Side-chain edits in a nanobody against a Bacillales thioesterase domain

The surface covered by this nanobody was a patch of beta strands and an adjoining loop on a thioesterase domain-containing protein from Bacillales. It mixed aromatic and aliphatic side chains with polar and charged ones. Everything said here about structures and binding came from computational prediction, and none of it was measured.

Target sequence: MFIKQALDEFLGFEYTRLNETQVQLRLPVQDLFVNSAGVIHGGVISSLADVAMSNLIPATGNGIQQALTVDLNVSFLKAATGEYLIAHAKIEKQGRTLIHTECEIFNDKEELVAKSRAILFRKV

Starting nanobody sequence: QLQLVESGGGLVQAGGSMRLSCAASGSIIGKYMGWHRQAPGKQRELVAAIDIKYTSYDDSVKGRFTISRDNTKNTVYLQMNSLKVEDTAVYYCARLDFDTRRAEYWGQGTQVTVSS

The two are predicted to dock like this:
């Protein structure tokens, strides 16, 4: 089950799960996401990365998140432009308490525009 | 209308290898592509999928099959190694919908027959 908070629904993410350790999100670009040069705001890219990596750990049957982001790092590698972004998230290492995750973000031309890493804290 | 043409099928002995190709009539950049197969009397099943550089596989072929693509040639490949008789099927190239993973477009298919 995907985690879909009110902000995520406002941003308009599209979700697919590839397997138990990999998730992809697609973000159609809205006008409000971009500056006058058509460059997508870094905060939106960071939200995409965070939501993609958070969804590596499915919600409970009650829709409650099972892990919380305790560290998020985003490196912006190229000005992000285009009609949509694709985030690919995967689990790097899964311990009892900490889950190390990574995410790569591409534009609609398949150019790498950002890389991210996060540490999730498993709620017990 | 993206058109997909499969090639490279044929007869191969068990344990052998074969490479399938899928030529697309247009750009495959940003497309979610896959290979399906249909064995006699069975439903078509997704075997492998690729998006950008990320791949996924059905458990029955994991470690034996490799999907890849060449954006400059608008071509998707399926490298099949360590073939088994149960891999005998018509193999279809498909464009997949992002959300549902269902095929939006199909090729005509290419027969792969694995003999013991």
């Amino acid at each position: 089950m995907f985690i879909k908070q009110a902000l995520d629904e406002f941003l308009g993410f599209e979700y697919t799960r590839l397997n138990e350790t990999q998730v992809q999100l697609r973000l159609p670009v809205q006008d409000l996401f971009v500056n006058s040069a058509g460059v997508i705001h870094g905060g939106v890219i960071s939200s995409l990365a965070d939501v993609a990596m958070s969804n590596l750990i499915p919600a409970t049957g009650n829709g409650i998140q099972q892990a919380l982001t305790v560290d998020l790092n985003v490196s912006f590698l190229k000005a992000a432009t285009g009609e949509y972004l694709i985030a690919h998230a995967k689990i790097e290492k899964q311990g009892r308490t900490l889950i190390h995750t990574e995410c790569e973000i591409f534009n609609d031309k398949e150019e790498l525009v950002a890389k991210s890493r996060a540490i999730l804290f498993r709620k017990v | 209308q993206l058109q997909l043409v499969e090639s490279g099928g044929g007869l191969v002995q068990a344990g052998g290898s074969m490479r399938l190709s899928c030529a697309a009539s247009g750009s495959i950049i940003g497309k979610y592509m896959g290979w399906h197969r249909q064995a006699p009397g069975k439903q078509r099943e997704l075997v492998a999928a690729i998006d950008i550089k990320y791949t996924s596989y059905d458990d029955s072929v994991k470690g034996r099959f490799t999907i890849s693509r060449d954006n400059t040639k608008n071509t998707v490949y399926l490298q099949m190694n360590s073939l088994k008789v149960e891999d005998t099927a018509v193999y279809y190239c498909a464009r997949l919908d992002f959300d549902t993973r269902r095929a939006e477009y199909w090729g005509q298919g290419t027969q792969v027959t694995v003999s013991s």

Residues are numbered sequentially along each chain, without an antibody numbering scheme. In the starting model, all three of the nanobody's binding loops (CDRs) met the target. CDR1 lay against target Lys109 and Glu110, CDR2 reached target Ile86, His88, Glu104 and Phe106, and CDR3 covered the strands from Glu14 to Arg17 and from Gln24 to Arg26. The binder's framework residues Arg69 and Asn71 also engaged target Glu110. Each variant was compared with the template, meaning the best design up to that point.

The first edit, Y54N, replaced binder Tyr54 in CDR2, which rested against target His88 and Phe106 and hydrogen-bonded to Glu104. Predicted affinity for the target worsened greatly. The variant could not be placed reliably on the target. Asparagine has no ring and a much shorter reach, so it probably gave up both the packing and the hydrogen bond.

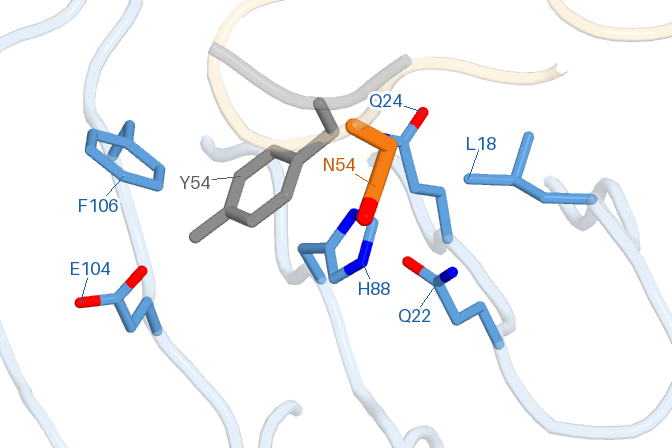
Y54N is laid onto the template's pose near target His88, Glu104 and Phe106, with the old side chain gray, the new one orange and target residues blue. In every panel, a dashed line is a polar contact in that particular model; only those that persist from model to model count as bonds in the text.

Y54F kept the ring of binder Tyr54 and removed the hydroxyl directed at target Glu104. This variant's computed binding was weaker than the template's. No dependable pose emerged, so the missing hydrogen bond was only a plausible explanation for the result in this template.

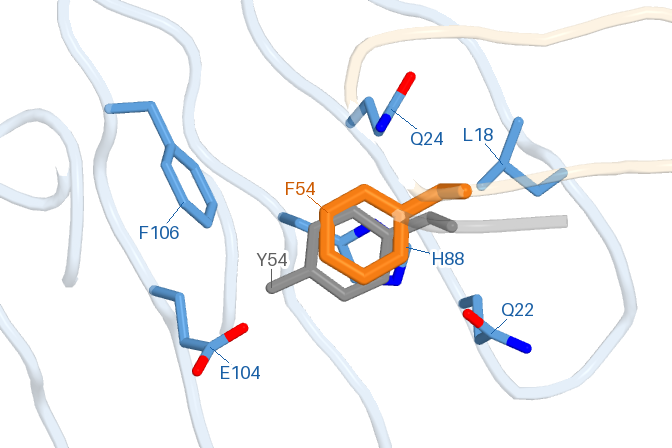
Y54F is shown beside target His88, Glu104 and Phe106.

Y54W put a larger ring system where the binder's tyrosine met target His88 and Phe106. Against the template, it was predicted to bind more weakly. Its placement was again uncertain. Tryptophan differs from tyrosine in shape and in the position of its hydrogen-bond donor, and either difference could have spoiled the fit.

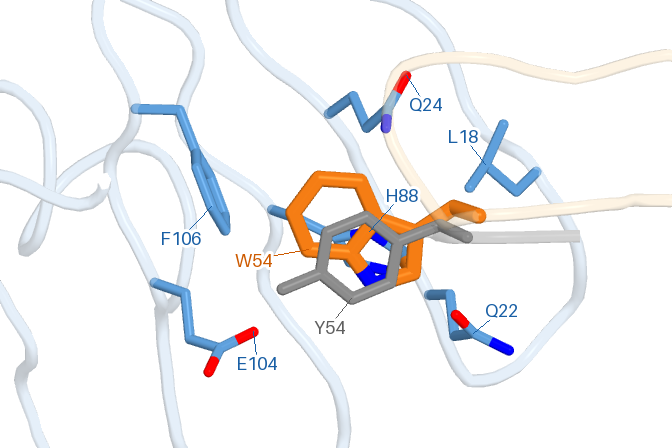
Y54W is shown with target His88, Glu104 and Phe106.

D51F changed binder Asp51 in CDR2, whose negative charge sat close to that of target Glu110. The predicted effect on affinity was strongly beneficial. Phe51 packed against target Gln24 and Ile86. The edit probably relieved charge repulsion while adding nonpolar contact, although this variant could not separate the two effects. It became the template.

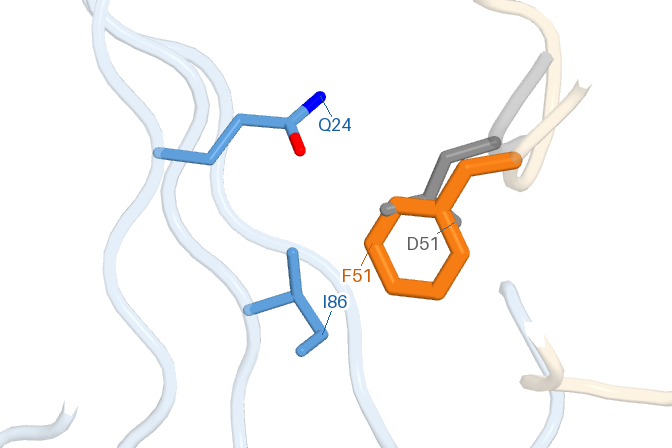
D51F is shown next to target Gln24 and Ile86.

R101V shortened binder Arg101 in CDR3, which in the new template lay against target Leu18. Modelled affinity worsened sharply. Val101 only grazed target Thr16, and a new backbone hydrogen bond between binder Phe98 and that threonine did not compensate. Valine seemed too short to reproduce the packing of arginine's long side chain.

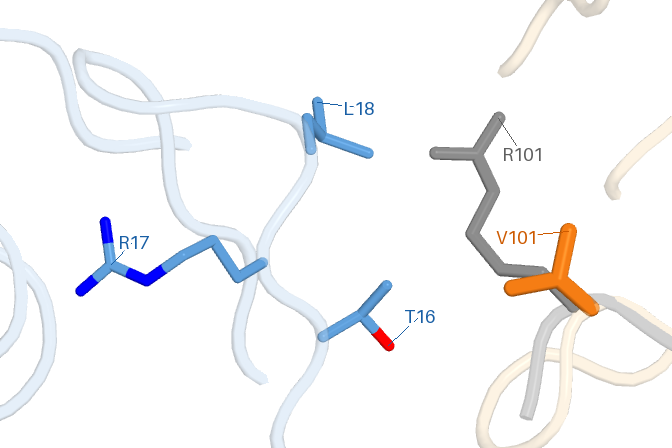
R101V is shown alongside target Thr16, Arg17 and Leu18.

Y32N altered binder Tyr32 in CDR1, which had only glancing contact with target Leu18 and Gln24. The variant's predicted binding was on par with the template's. Asn32 made no consistent contact with the target, suggesting that the tyrosine had contributed little at this stage. The template kept Tyr32.

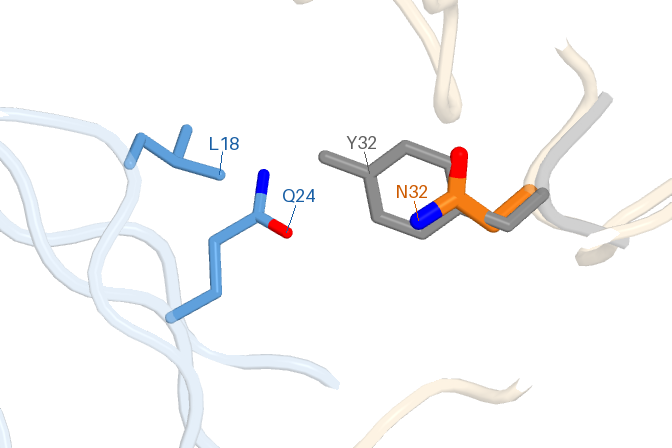
Y32N is shown near target Leu18 and Gln24.

I52F enlarged binder Ile52, a CDR2 residue nestled against target Ile86, Phe106 and Glu110. Relative to the template, computed binding was weaker. Phe52 touched the same three residues, but binder Asn71 lost its hydrogen bond to target Glu110. The bulkier ring may have disturbed that neighboring interaction without finding a new partner of its own.

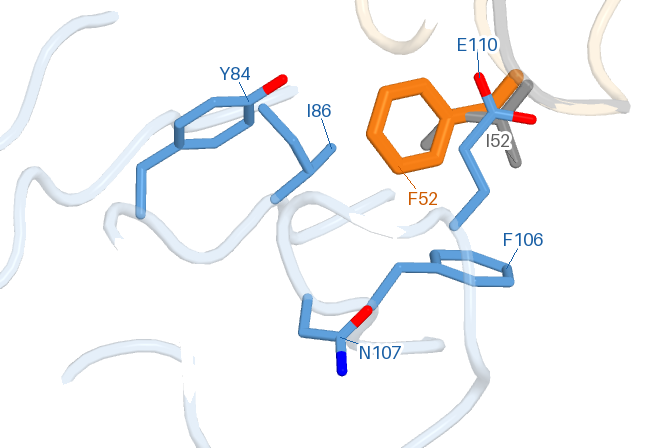
I52F is shown among target Ile86, Phe106 and Glu110.

Y54H returned to binder Tyr54, still packed against target His88 and Phe106 and bonded to Glu104. The expected effect on affinity was severely detrimental. The prediction gave no trustworthy pose. Histidine's smaller, more polar ring may have been a poor substitute against the two target rings.

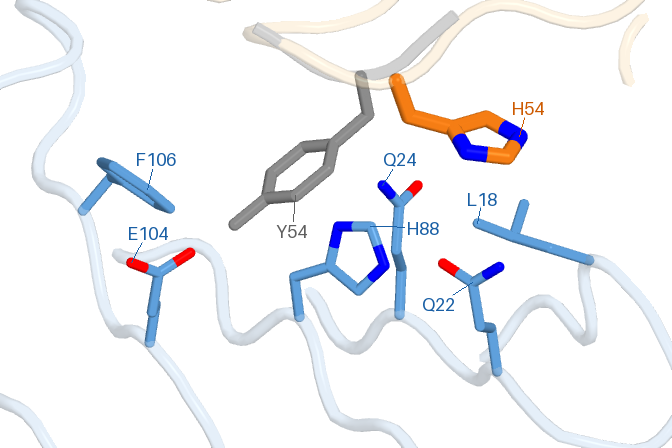
Y54H is shown beside target His88, Glu104 and Phe106.

R101A cut the side chain of binder Arg101, which leaned on target Leu18, down to a methyl group. Predicted affinity fell steeply. There was no reliable complex to inspect, but the result was consistent with a need for arginine's reach, its charged tip or both.

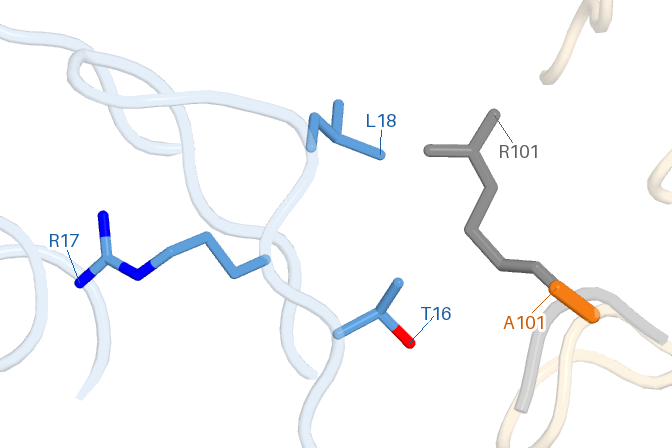
R101A is shown with target Thr16, Arg17 and Leu18.

Y54F was then made in the template carrying Phe51, again removing the hydroxyl that bonded to target Glu104. This time, modelled binding was about equal to the template's. Binder Phe54 kept the packing against target His88 and Phe106 without the hydrogen bond. Perhaps the improved CDR2 made that bond dispensable, a reminder that the cost of an edit can depend on the rest of the design. Tyr54 was retained.

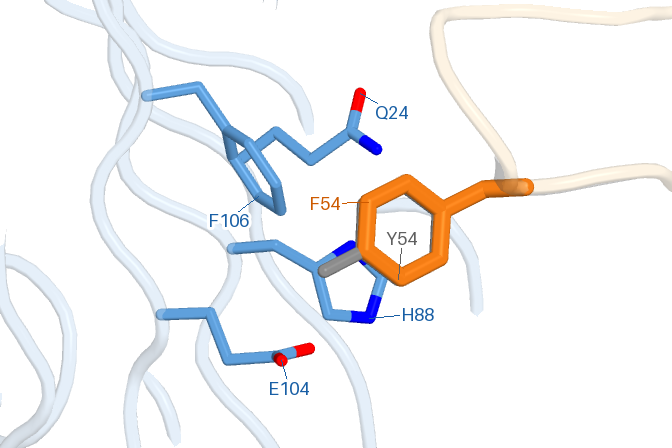
Y54F is shown near target Gln24, His88, Glu104 and Phe106.

R101Y offered an aromatic ring in place of the binder arginine that lay on target Leu18. Against the template, predicted binding was far weaker. Tyr101 merely brushed target Thr16 and Leu18, although hydrogen bonds appeared from binder Tyr32 to target Gln24 and from the backbone of binder Phe98 to target Thr16. Size alone was apparently insufficient, perhaps because a rigid ring could not follow the surface as arginine did.

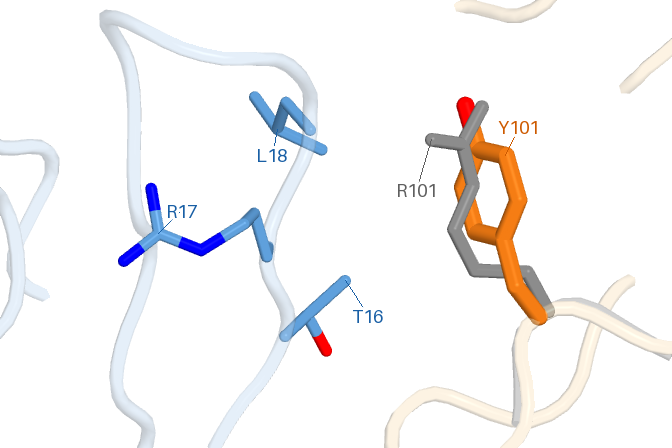
R101Y is shown alongside target Thr16, Arg17 and Leu18.

R101N exchanged the same arginine, the binder's contact with target Leu18, for a short, neutral amide. The computed effect on affinity was highly detrimental. No convincing pose was found. With four chemically different replacements all faring badly, the position seemed to depend on arginine's combination of length, flexibility and a positive, hydrogen-bonding tip.

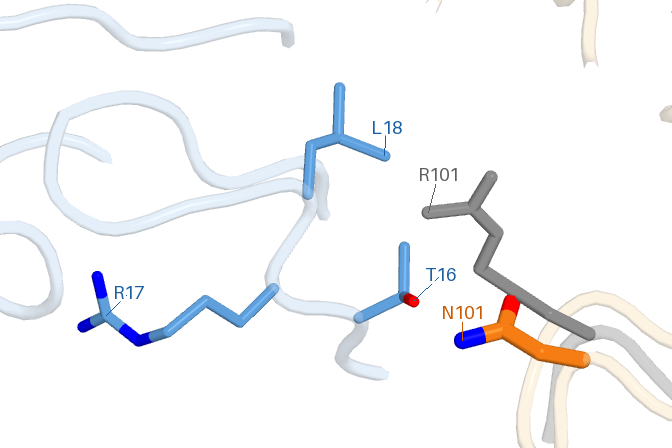
R101N is shown next to target Thr16, Arg17 and Leu18.

D99S removed the charge of binder Asp99 in CDR3, which pressed against the likewise negative target Glu14. Predicted affinity for the target improved. Ser99 made a backbone hydrogen bond to target Thr16, and binder Tyr32 gained a hydrogen bond to target Gln24. Relief of the repulsion probably let the loop settle more comfortably along the strand. The edit joined D51F in the template.

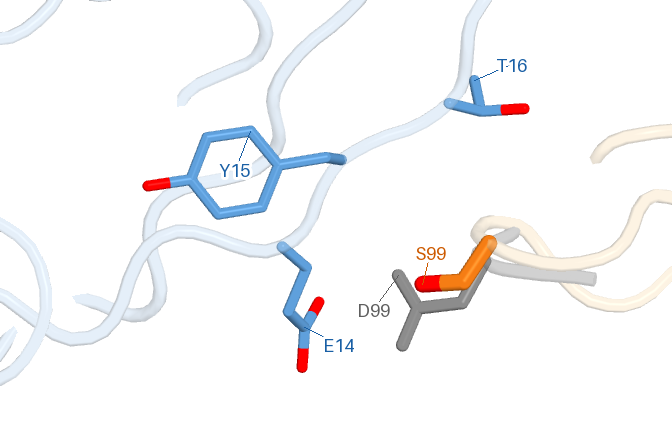
D99S is shown beside target Glu14, Tyr15 and Thr16.

F51L put a smaller, aliphatic side chain in place of binder Phe51, which touched target Gln24 and Ile86. This variant's modelled binding was stronger than the template's. Leu51 kept only the contact with Ile86, so the contacts alone did not explain the gain. Leucine may have fitted the space more easily while keeping the position uncharged. The template now carried Leu51 and Ser99.

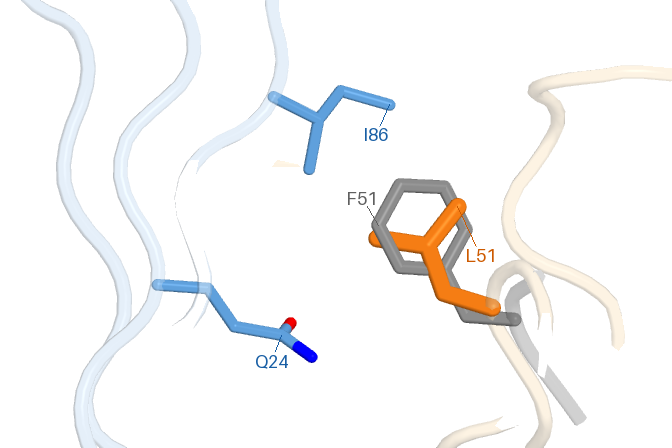
F51L is shown with target Gln24 and Ile86.

G30R added a long, positive side chain at binder Gly30 in CDR1, whose backbone hydrogen-bonded to target Tyr84 and Glu110. Compared with the template, it was predicted to bind far more weakly. Its position on the target was unresolved. Despite the acidic target residues nearby, this close backbone approach probably left no room for arginine, or required a conformation that glycine adopts more readily.

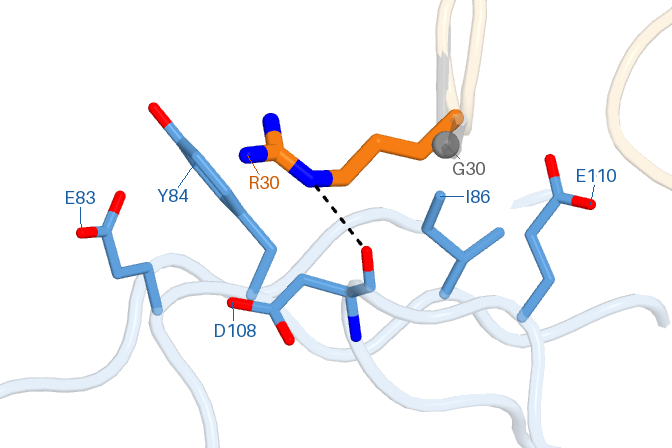
G30R is shown near target Tyr84, Asp108 and Glu110.

F98N replaced binder Phe98 in CDR3, which spanned target Glu14, Tyr15 and Thr16 on one strand and Gln24, Leu25 and Arg26 on another. The predicted effect on affinity was very detrimental. The variant had no well-defined pose. A small polar amide presumably could not cover the broad patch that the phenyl ring had occupied.

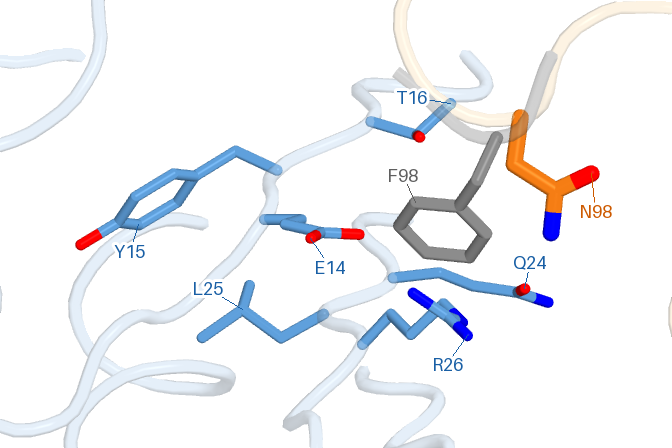
F98N is shown with target Glu14 to Thr16 and Gln24 to Arg26.

K31H changed binder Lys31 in CDR1, which only skimmed target Tyr84. Computed affinity was roughly maintained. His31 made similarly faint contact with that tyrosine, suggesting that neither side chain carried much of the interface. The edit was not taken forward.

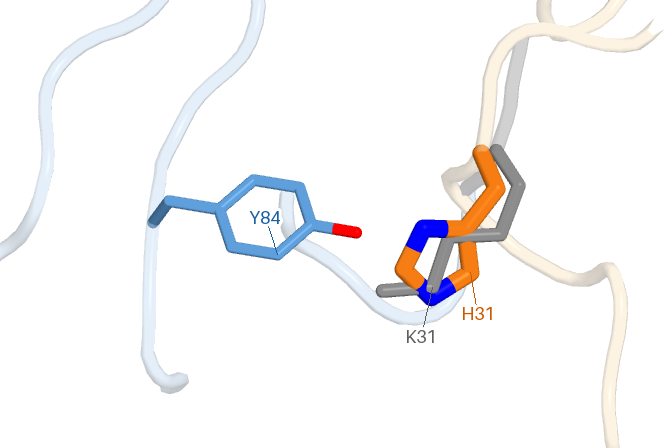
K31H is shown beside target Tyr84.

F98W enlarged the ring of binder Phe98, which lay across the target strands bearing Thr16 and Gln24. The variant's predicted binding was much weaker than the template's. Trp98 kept most of the packing, though not with target Tyr15, and it also reached target Ile86 and hydrogen-bonded to the backbone of target Glu14. However, binder Ser99 lost its backbone hydrogen bond to target Thr16, and binder Arg101 lost its bond to the backbone of target Arg17. The larger ring probably made its new contacts at the price of displacing the rest of CDR3.

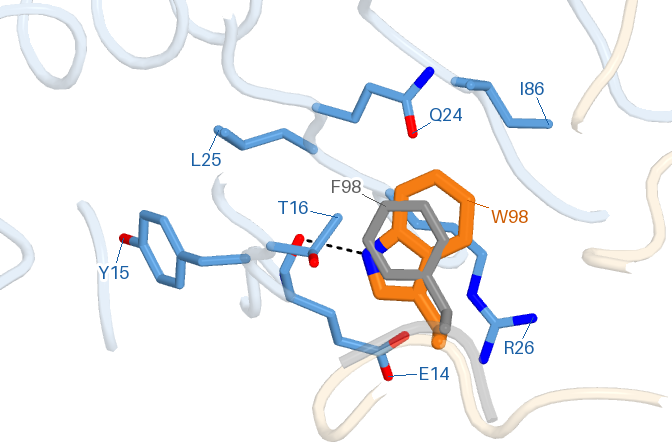
F98W is shown among target Glu14 to Thr16, Gln24 to Arg26 and Ile86.

The best design of the series carried D51L/D99S relative to the start. It was predicted to bind far better than the starting nanobody, and its interface was modelled with confidence.

Final nanobody sequence: QLQLVESGGGLVQAGGSMRLSCAASGSIIGKYMGWHRQAPGKQRELVAAILIKYTSYDDSVKGRFTISRDNTKNTVYLQMNSLKVEDTAVYYCARLDFSTRRAEYWGQGTQVTVSS

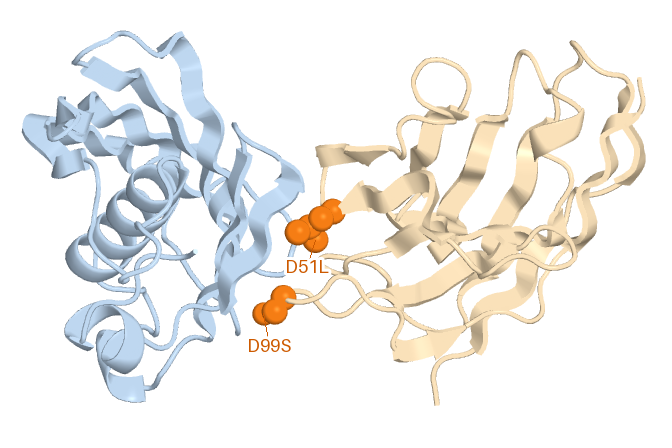
The final complex is shown with the target pale blue, the binder pale orange and the edited side chains, Leu51 and Ser99, as orange spheres.

Taken together, the predictions favored closely fitted nonpolar side chains on the target's strands. These were leucine at binder position 51 against target Ile86, isoleucine at 52 against target Ile86 and Phe106, and phenylalanine at 98 across the strands bearing target Thr16 and Gln24. Binder position 54 called for a six-membered aromatic ring against target His88 and Phe106. Tyrosine, which also bonded to target Glu104, was the safer choice, since phenylalanine matched it only after D51F.

Around this core, the predictions favored glycine at binder position 30, a small neutral residue at 99 and arginine at 101, which in the final model lay on target Leu18 and hydrogen-bonded to Thr16 and the Arg17 backbone. Salt bridges from binder Lys53 to target Glu104 and from binder Arg69 to target Glu110 were present at the start and the end, but were never tested. Binder positions 31 and 32 each tolerated the one replacement tried, although Tyr32 bonded to target Gln24 in later templates. The predictions argued against acidic side chains near target Glu14 or Glu110, against small polar replacements for the rings at binder positions 54 and 98, and against extra bulk at 30, 52 or 98.